User: A proline sits near the start of a helix on the target, a YhbY family RNA-binding protein from Candidatus Kinetoplastibacterium. Its partner is a 64-residue minibinder.

Target: MYNTESKNQKHDKLKINSHKLKPIVTISYKGFTLPVHKEIDVALNAHELIKIKINIKEKTEKNEIVDKICNDLNCTLIKSIGRVIVIYRENI

Starting binder: SKVEEVRRILREVLGEDAKKYSELLEMFRKEKDPEDRAVIIRLLYLQARKASPELAERVLRILA

Folding the sequences together gives this model.
Amino acid sequence: MYNTESKNQKHDKLKINSHKLKPIVTISYKGFTLPVHKEIDVALNAHELIKIKINIKEKTEKNEIVDKICNDLNCTLIKSIGRVIVIYRENI
Amino acid sequence: SKVEEVRRILREVLGEDAKKYSELLEMFRKEKDPEDRAVIIRLLYLQARKASPELAERVLRILA
């Protein structure tokens, strides 16, 4: 049976639930390296909803990294505040 | 080398399943950056822990 919950309602619930999360992956000034890419993939498989700290000062570079994470890992950006993002990938 | 020692221990304990670690071990061998080496060690530890906590500790002891 399919869940009829709207996409916006699910997104809002994930956003609320993300408040409690602590960062489990950090992206340093070196950026989105292959080992970090693998670490995020493993974390999404284990937890589905994760918080990442991005220690990149330049906003354009940070935004490019976020876009690459979401495209490469097929995940959804739920929340972005300061140097912290929350991303989600459902395990099926 | 440390990578070869880990590979030998994984084959000894896991047999053919040791092949599942080859990509991460090669990444570690090639990686020179200390932070990314630490990331790879964590990934190897987590994978080895699924098989046995003792194996994971052996891997960590050798690579760290």
């Amino acid at each position: 049976m399919y869940n009829t919950e709207s996409k916006n309602q699910k997104h809002d619930k994930l956003k609320i639930n993300s408040h409690k999360l602590k960062p489990i992956v950090t992206i340093s000034y070196k950026g989105f390296t292959l080992p970090v890419h693998k670490e995020i993939d493993v974390a999404l498989n284990a937890h589905e909803l994760i918080k990442i700290k991005i220690n990149i000062k330049e906003k354009t570079e940070k935004n490019e990294i976020v876009d690459k994470i979401c495209n490469d890992l097929n995940c959804t950006l739920i929340k972005s505040i300061g140097r912290v993002i929350v991303i989600y990938r459902e395990n099926i | 080398s440390k990578v070869e020692e880990v590979r030998r221990i994984l084959r000894e304990v896991l047999g053919e399943d040791a092949k599942k670690y080859s990509e991460l071990l090669e990444m570690f061998r090639k990686e020179k950056d200390p932070e990314d080496r630490a990331v790879i060690i964590r990934l190897l530890y987590l994978q080895a822990r699924k098989a046995s906590p003792e194996l994971a500790e052996r891997v960590l002891r050798i690579l760290a």

How do they meet?

Model: The binder's second and third helices surround that proline, Pro35, and reach the target's Lys38, Glu39 and Val42, while acidic side chains meet a target loop bearing Ser28 and Lys30. All structures and outcomes here are computed predictions, untested by experiment. Each mutant is compared with the reference, the best design so far.

User: The binder's Met27, in helix 2, rests on the target's Leu34 and Pro35, and its loop residue Glu31 grazes Pro35. Give me a call on M27L with E31M: keep, cut, or indifferent?

Model: Cut; predicted binding worsens. No reliable pose emerges. Branched leucine may fit less well than flexible methionine, but either substitution could be responsible.

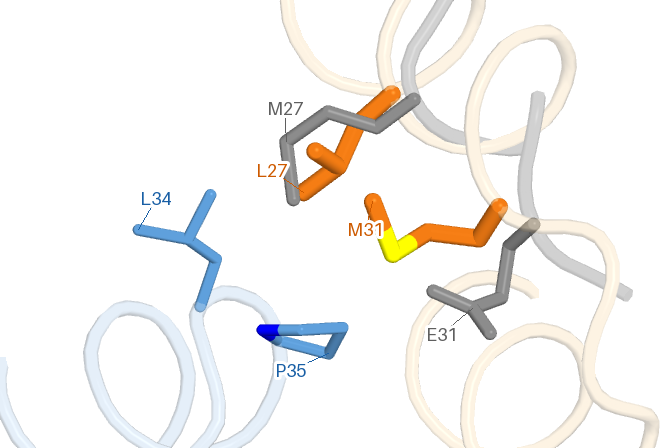
M27L and E31M by the target's Leu34 and Pro35, with old side chains gray, new ones orange and target residues blue. Here and below, any dashes link polar atoms that lie close in one sampled model; the discussion ignores those that don't recur across predictions.

User: The binder's Leu43, in helix 3, lies against the target's Lys38, Glu39 and Val42. Does L43A favour binding or disfavour it?

Model: The prediction strongly favours it, and this mutant becomes the reference. Alanine touches only Glu39. Elsewhere, the binder's Val39 gains the target's Val36, its Leu46 gains the target's Ala43, and its Asp36 trades the target's Thr33 for a salt bridge to Lys30. Removing bulk probably lets the helices settle together.

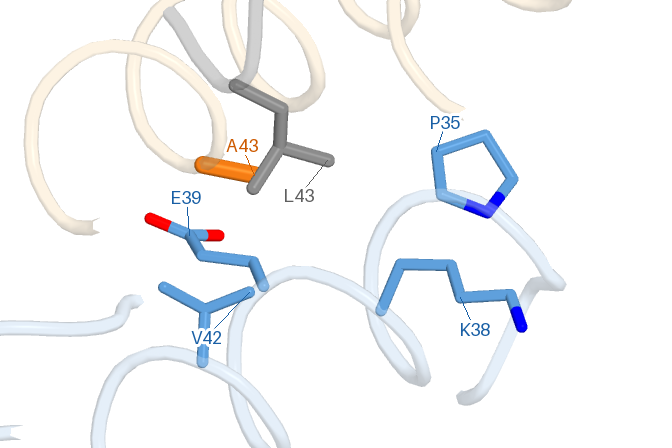
L43A with the target's Pro35, Lys38, Glu39 and Val42.

User: Further along helix 3, Gln47 brushes the target's Val42. Evaluate the effect of Q47K on affinity.

Model: Predicted affinity decreases sharply, and the binder has no dependable placement. So light a contact hardly explains that, though a positive charge near the target's Lys38 could be unwelcome.

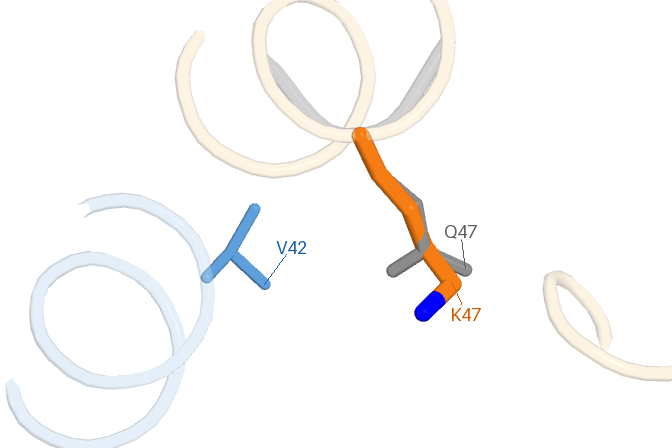
Q47K beside the target's Val42.

User: The binder's Glu35, early in helix 3, hydrogen-bonds to the target's Ser28. Does E35L improve on the reference?

Model: No, modelled binding declines steeply, leaving the pose uncertain. Leucine cannot form that hydrogen bond, which may help anchor this end.

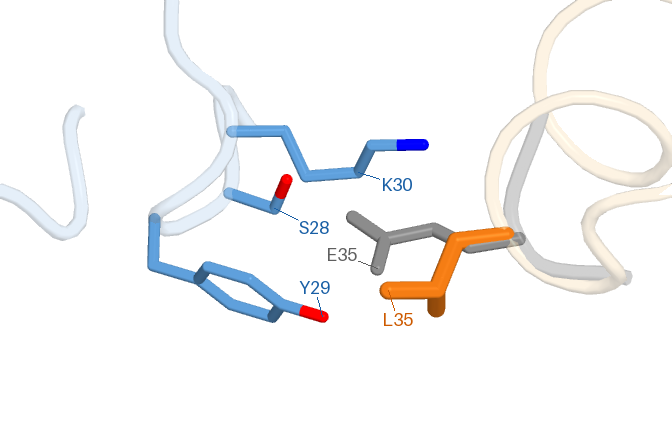
E35L with the target's Ser28, Tyr29 and Lys30.

User: The binder's Ala43 touches the target's Glu39, and its Lys50, late in helix 3, touches the target's Ala46. Is A43H with K50Y a stronger or weaker binder?

Model: Much weaker, by prediction, with no settled arrangement. Histidine may crowd the spot where alanine fits, although tyrosine could also contribute.

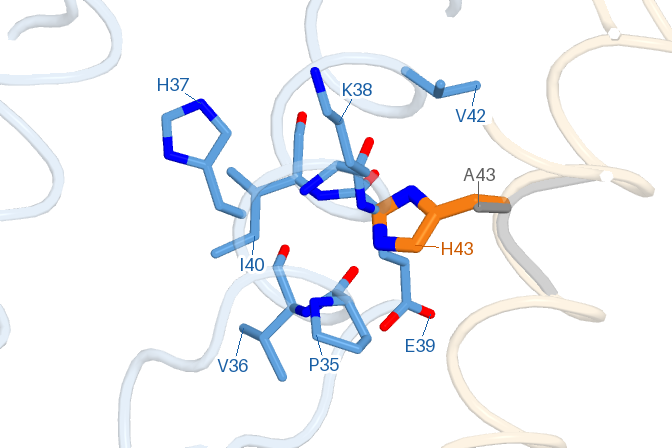
A43H, overlaid on the reference pose, along the target's Pro35 to Ile40 and Val42.

User: In helix 2, Glu23 forms a salt bridge with the target's Lys38; in helix 3, Ile40 leans on the target's Pro35. Should I expect E23Y with I40L to boost binding?

Model: No, expect a decline. Tyrosine lies against Lys38 and leucine still meets Pro35. The lost charge pairing is a plausible cause, though the substitutions are not separated here.

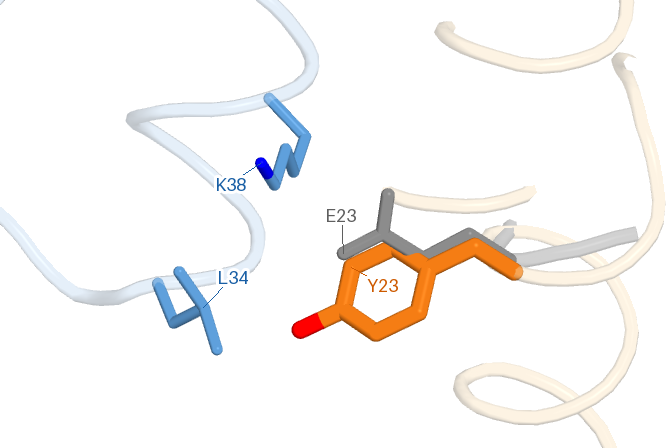
E23Y near the target's Leu34 and Lys38.

User: The binder's Met27 now covers the target's Leu34, Pro35 and Lys38, while Asp36 in helix 3 pairs with the target's Lys30 and touches Pro35. Keep or cut M27L with D36T?

Model: Cut; computed binding worsens greatly, and no trustworthy complex forms. Threonine gives up the salt bridge and suits helices poorly, while leucine may disturb the neighbouring packing.

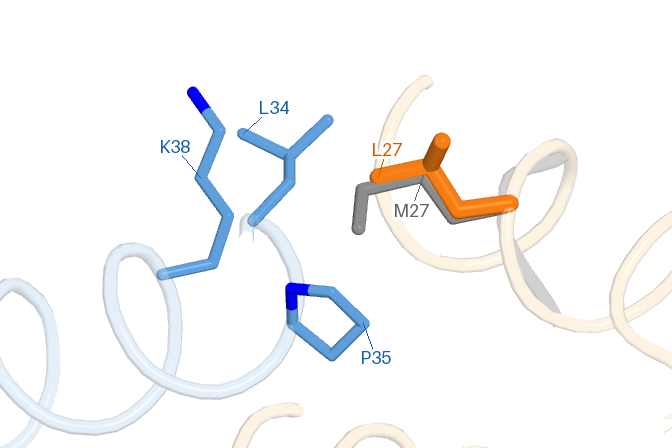
M27L, overlaid on the reference pose, with the target's Leu34, Pro35 and Lys38.

User: The binder's Leu24, in helix 2, contacts the target's Lys38, and its Ile40 contacts the target's Pro35. Do L24W and I40V favour binding?

Model: They heavily disfavour it in the prediction, which cannot place the binder with confidence. Tryptophan may be too bulky, or valine too short to cover the proline.

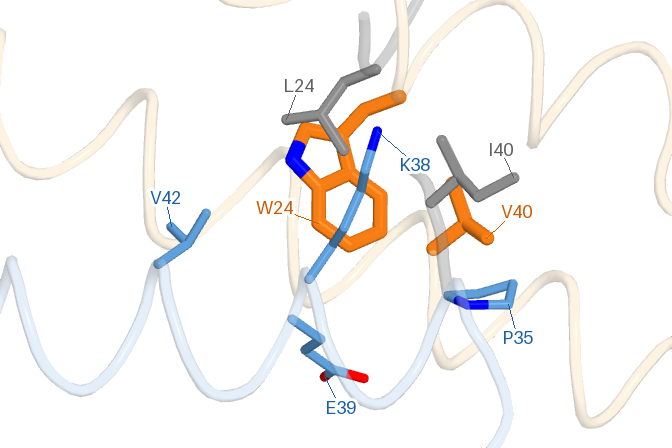
L24W and I40V with the target's Pro35, Lys38, Glu39 and Val42.

User: Neither the binder's loop residue Glu31 nor Arg49 in helix 3 holds a consistent target contact. Evaluate E31I with R49E.

Model: Predicted affinity increases, so both join L43A in the reference. Ile31 just reaches the target's Pro35, and Glu49 makes no lasting contact. Extra nonpolar cover might help, but the contacts explain little, and neither substitution can take the credit alone.

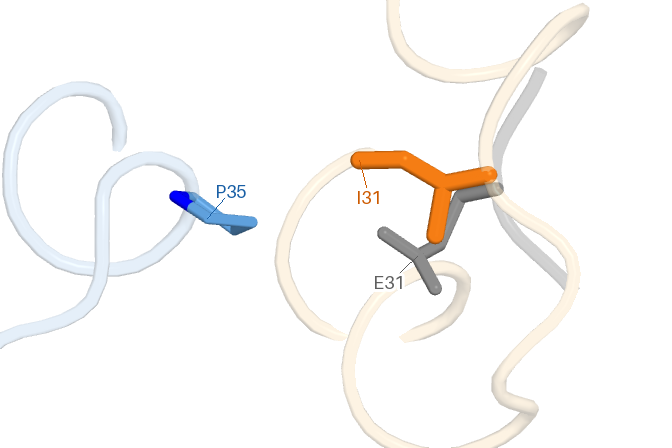
E31I beside the target's Pro35.

User: The binder's Glu23 still pairs with the target's Lys38. Has binding improved with E23Y alone?

Model: No, it is predicted to fall a long way. The ring packs against Lys38 but offers no countercharge, suggesting that the salt bridge is worth more than the packing.

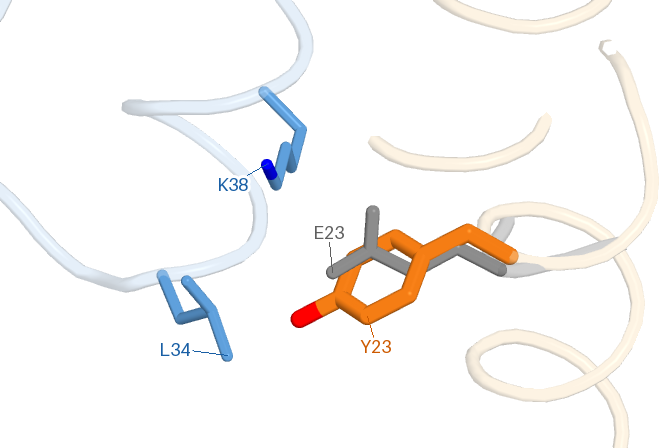
E23Y with the target's Leu34 and Lys38.

User: The binder's Glu35 bonds to the target's Ser28, and its Lys50 rests on the target's Ala46. Is E35Q with K50E stronger or weaker?

Model: Weaker, as modelled. Glu50 keeps the Ala46 contact, but Gln35 loses the hydrogen bond and only skims the target's Tyr29 and Lys30. As with E35L, losing the carboxylate may matter, though the charge reversal at 50 could too.

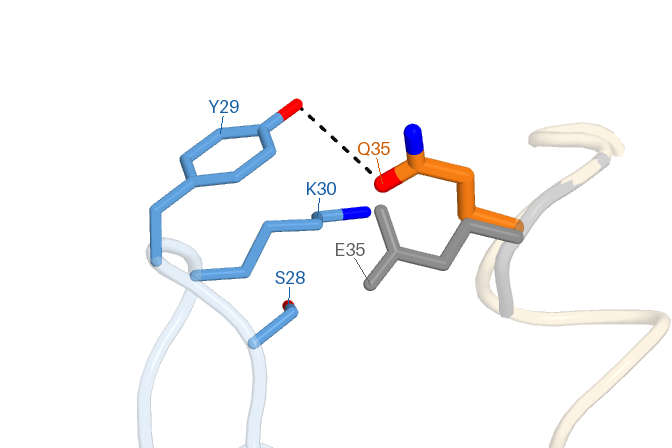
E35Q by the target's Ser28, Tyr29 and Lys30.

User: Should I expect a boost from A43S with K50R, where the binder touches the target's Glu39 and Ala46 respectively?

Model: No, expect a large decline, with the docking left unresolved. Serine puts a hydroxyl in a snug spot and favours helices less than alanine, but arginine's share is unknown.

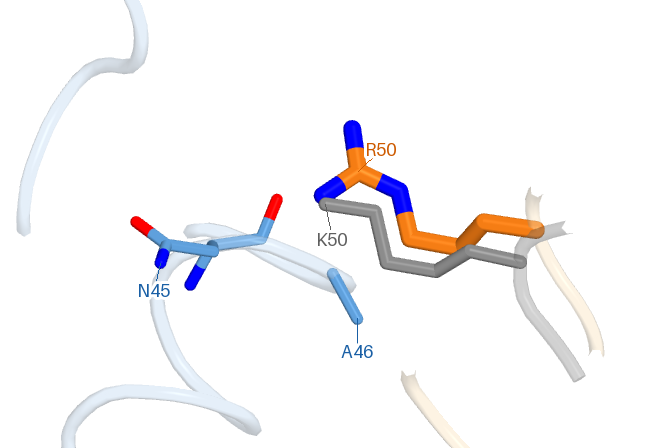
K50R near the target's Asn45 and Ala46.

User: The binder's Met27 lies on the target's Leu34, Pro35 and Lys38, and its Gln47 grazes the target's Val42. Your call on M27L with Q47V?

Model: Cut; predicted binding is far worse. The binder moves: Leu27 meets the target's Leu21 and Leu49, Val47 meets the target's Tyr88, and Ile40 leaves Pro35. The new nonpolar groups may favour another patch. Every M27L mutant has fared worse, though always with a second substitution.

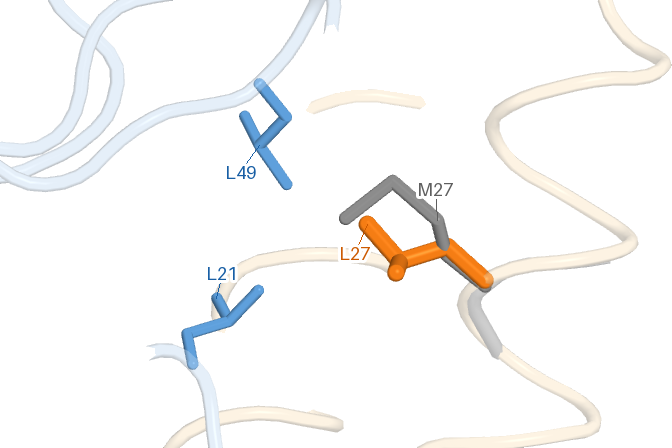
M27L with the target's Leu21 and Leu49, the reference binder overlaid on the mutant's pose.

User: The binder's Asp36 meets the target's Lys30 and Pro35, and its Val39, a helical turn later, nestles against the target's Pro35, Val36 and Glu39. Do D36F and V39F favour binding?

Model: They are predicted to disfavour it strongly, and no convincing pose remains. Two aromatic rings probably overfill this close interface, and the salt bridge goes as well.

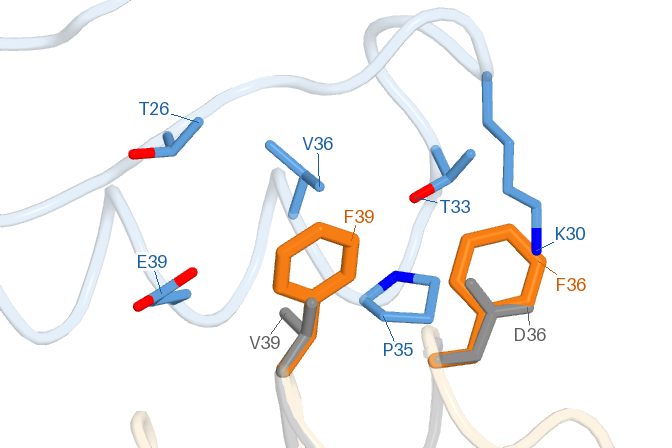
D36F and V39F, overlaid on the reference pose, with the target's Thr26, Lys30, Thr33, Pro35, Val36 and Glu39.

User: In helix 3, Glu35 bonds to the target's Ser28 and Arg42 forms a salt bridge with the target's Glu39. Evaluate E35R with R42P.

Model: Computed affinity drops markedly, without a clear binding mode. Arginine brings positive charge near the target's Lys30, while proline removes a salt bridge and likely disrupts the helix.

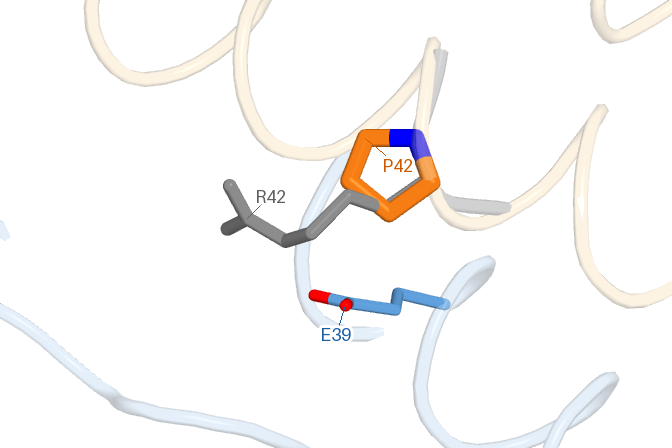
R42P, overlaid on the reference pose, by the target's Glu39.

User: Does R42I alone, replacing that same partner of the target's Glu39, improve binding?

Model: No, predicted binding declines severely, and the binder's position is doubtful. Isoleucine offers the carboxylate neither charge nor hydrogen bonds.

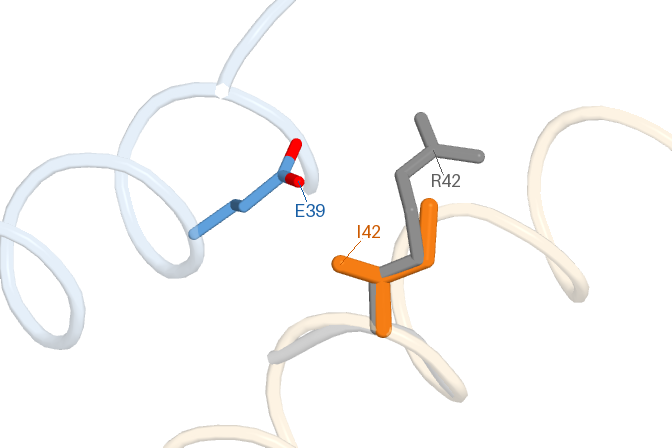
R42I, overlaid on the reference pose, beside the target's Glu39.

User: And with R42Q at that salt bridge, is the binder stronger or weaker?

Model: Weaker in the prediction, though less so than with isoleucine. Glutamine makes only glancing contact with the target's Glu39. Polarity seems to soften the loss without replacing arginine's charge and reach.

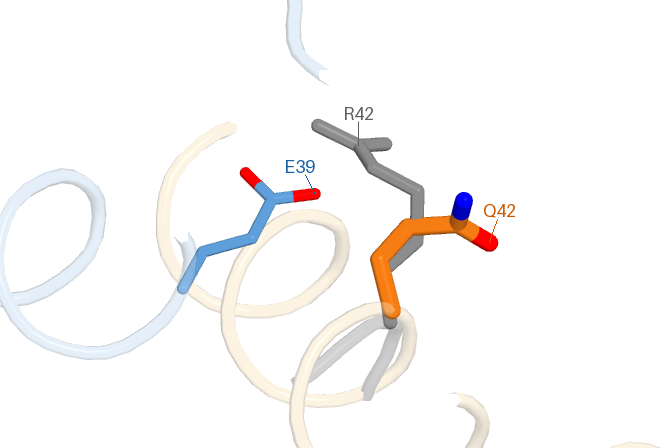
R42Q beside the target's Glu39.

User: The binder's Ala43 sits against the target's Glu39. Should I expect A43G to boost binding?

Model: No, expect a steep decline, with no assured pose. Glycine removes the methyl contact and probably loosens the helix, so smaller helps only up to a point.

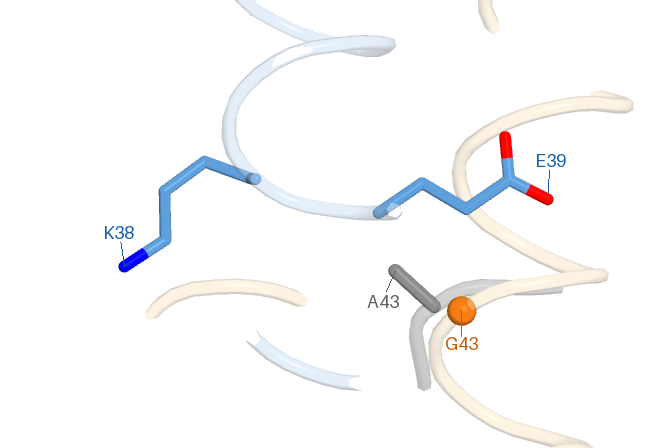
A43G with the target's Lys38 and Glu39.

User: Which design comes out best, and what does this target want?

Model: The best carries L43A, E31I and R49E. It is predicted to bind far better than the start, with a confidently modelled interface.

Final binder: SKVEEVRRILREVLGEDAKKYSELLEMFRKIKDPEDRAVIIRALYLQAEKASPELAERVLRILA

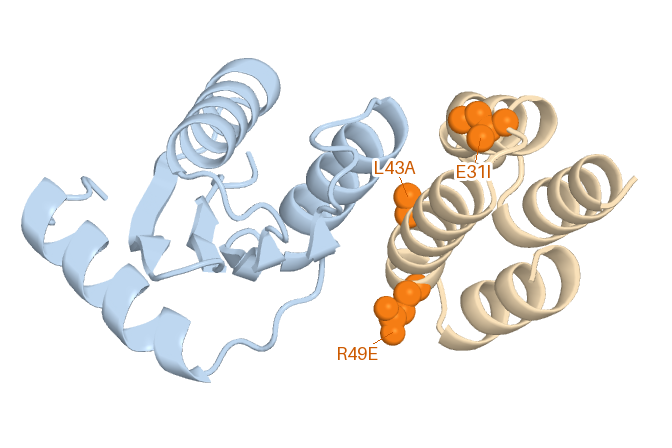
The final complex, target pale blue and binder pale orange, with side chains that differ from the start as orange spheres.

The predictions favour a compact nonpolar centre, with the binder's Met27, Val39 and Ile40 around the target's Pro35, although these positions change only in paired substitutions. At binder position 43 they favour alanine, apparently small enough for a close fit yet good for the helix. The binder's Leu24, Leu46 and Lys50 extend the packing onto the target's Lys38, Ala43 and Ala46.

Around that centre they favour matched polar partners: the binder's Glu23 for the target's Lys38, Arg42 for the target's Glu39, Asp33 and Asp36 for the target's Lys30, and Glu35 for the target's Ser28. Single substitutions support Glu23, Glu35 and Arg42 most directly. The things to avoid are neutralising those side chains, crowding the centre, putting glycine or proline into the contact face of helix 3, and placing lysine at binder position 47.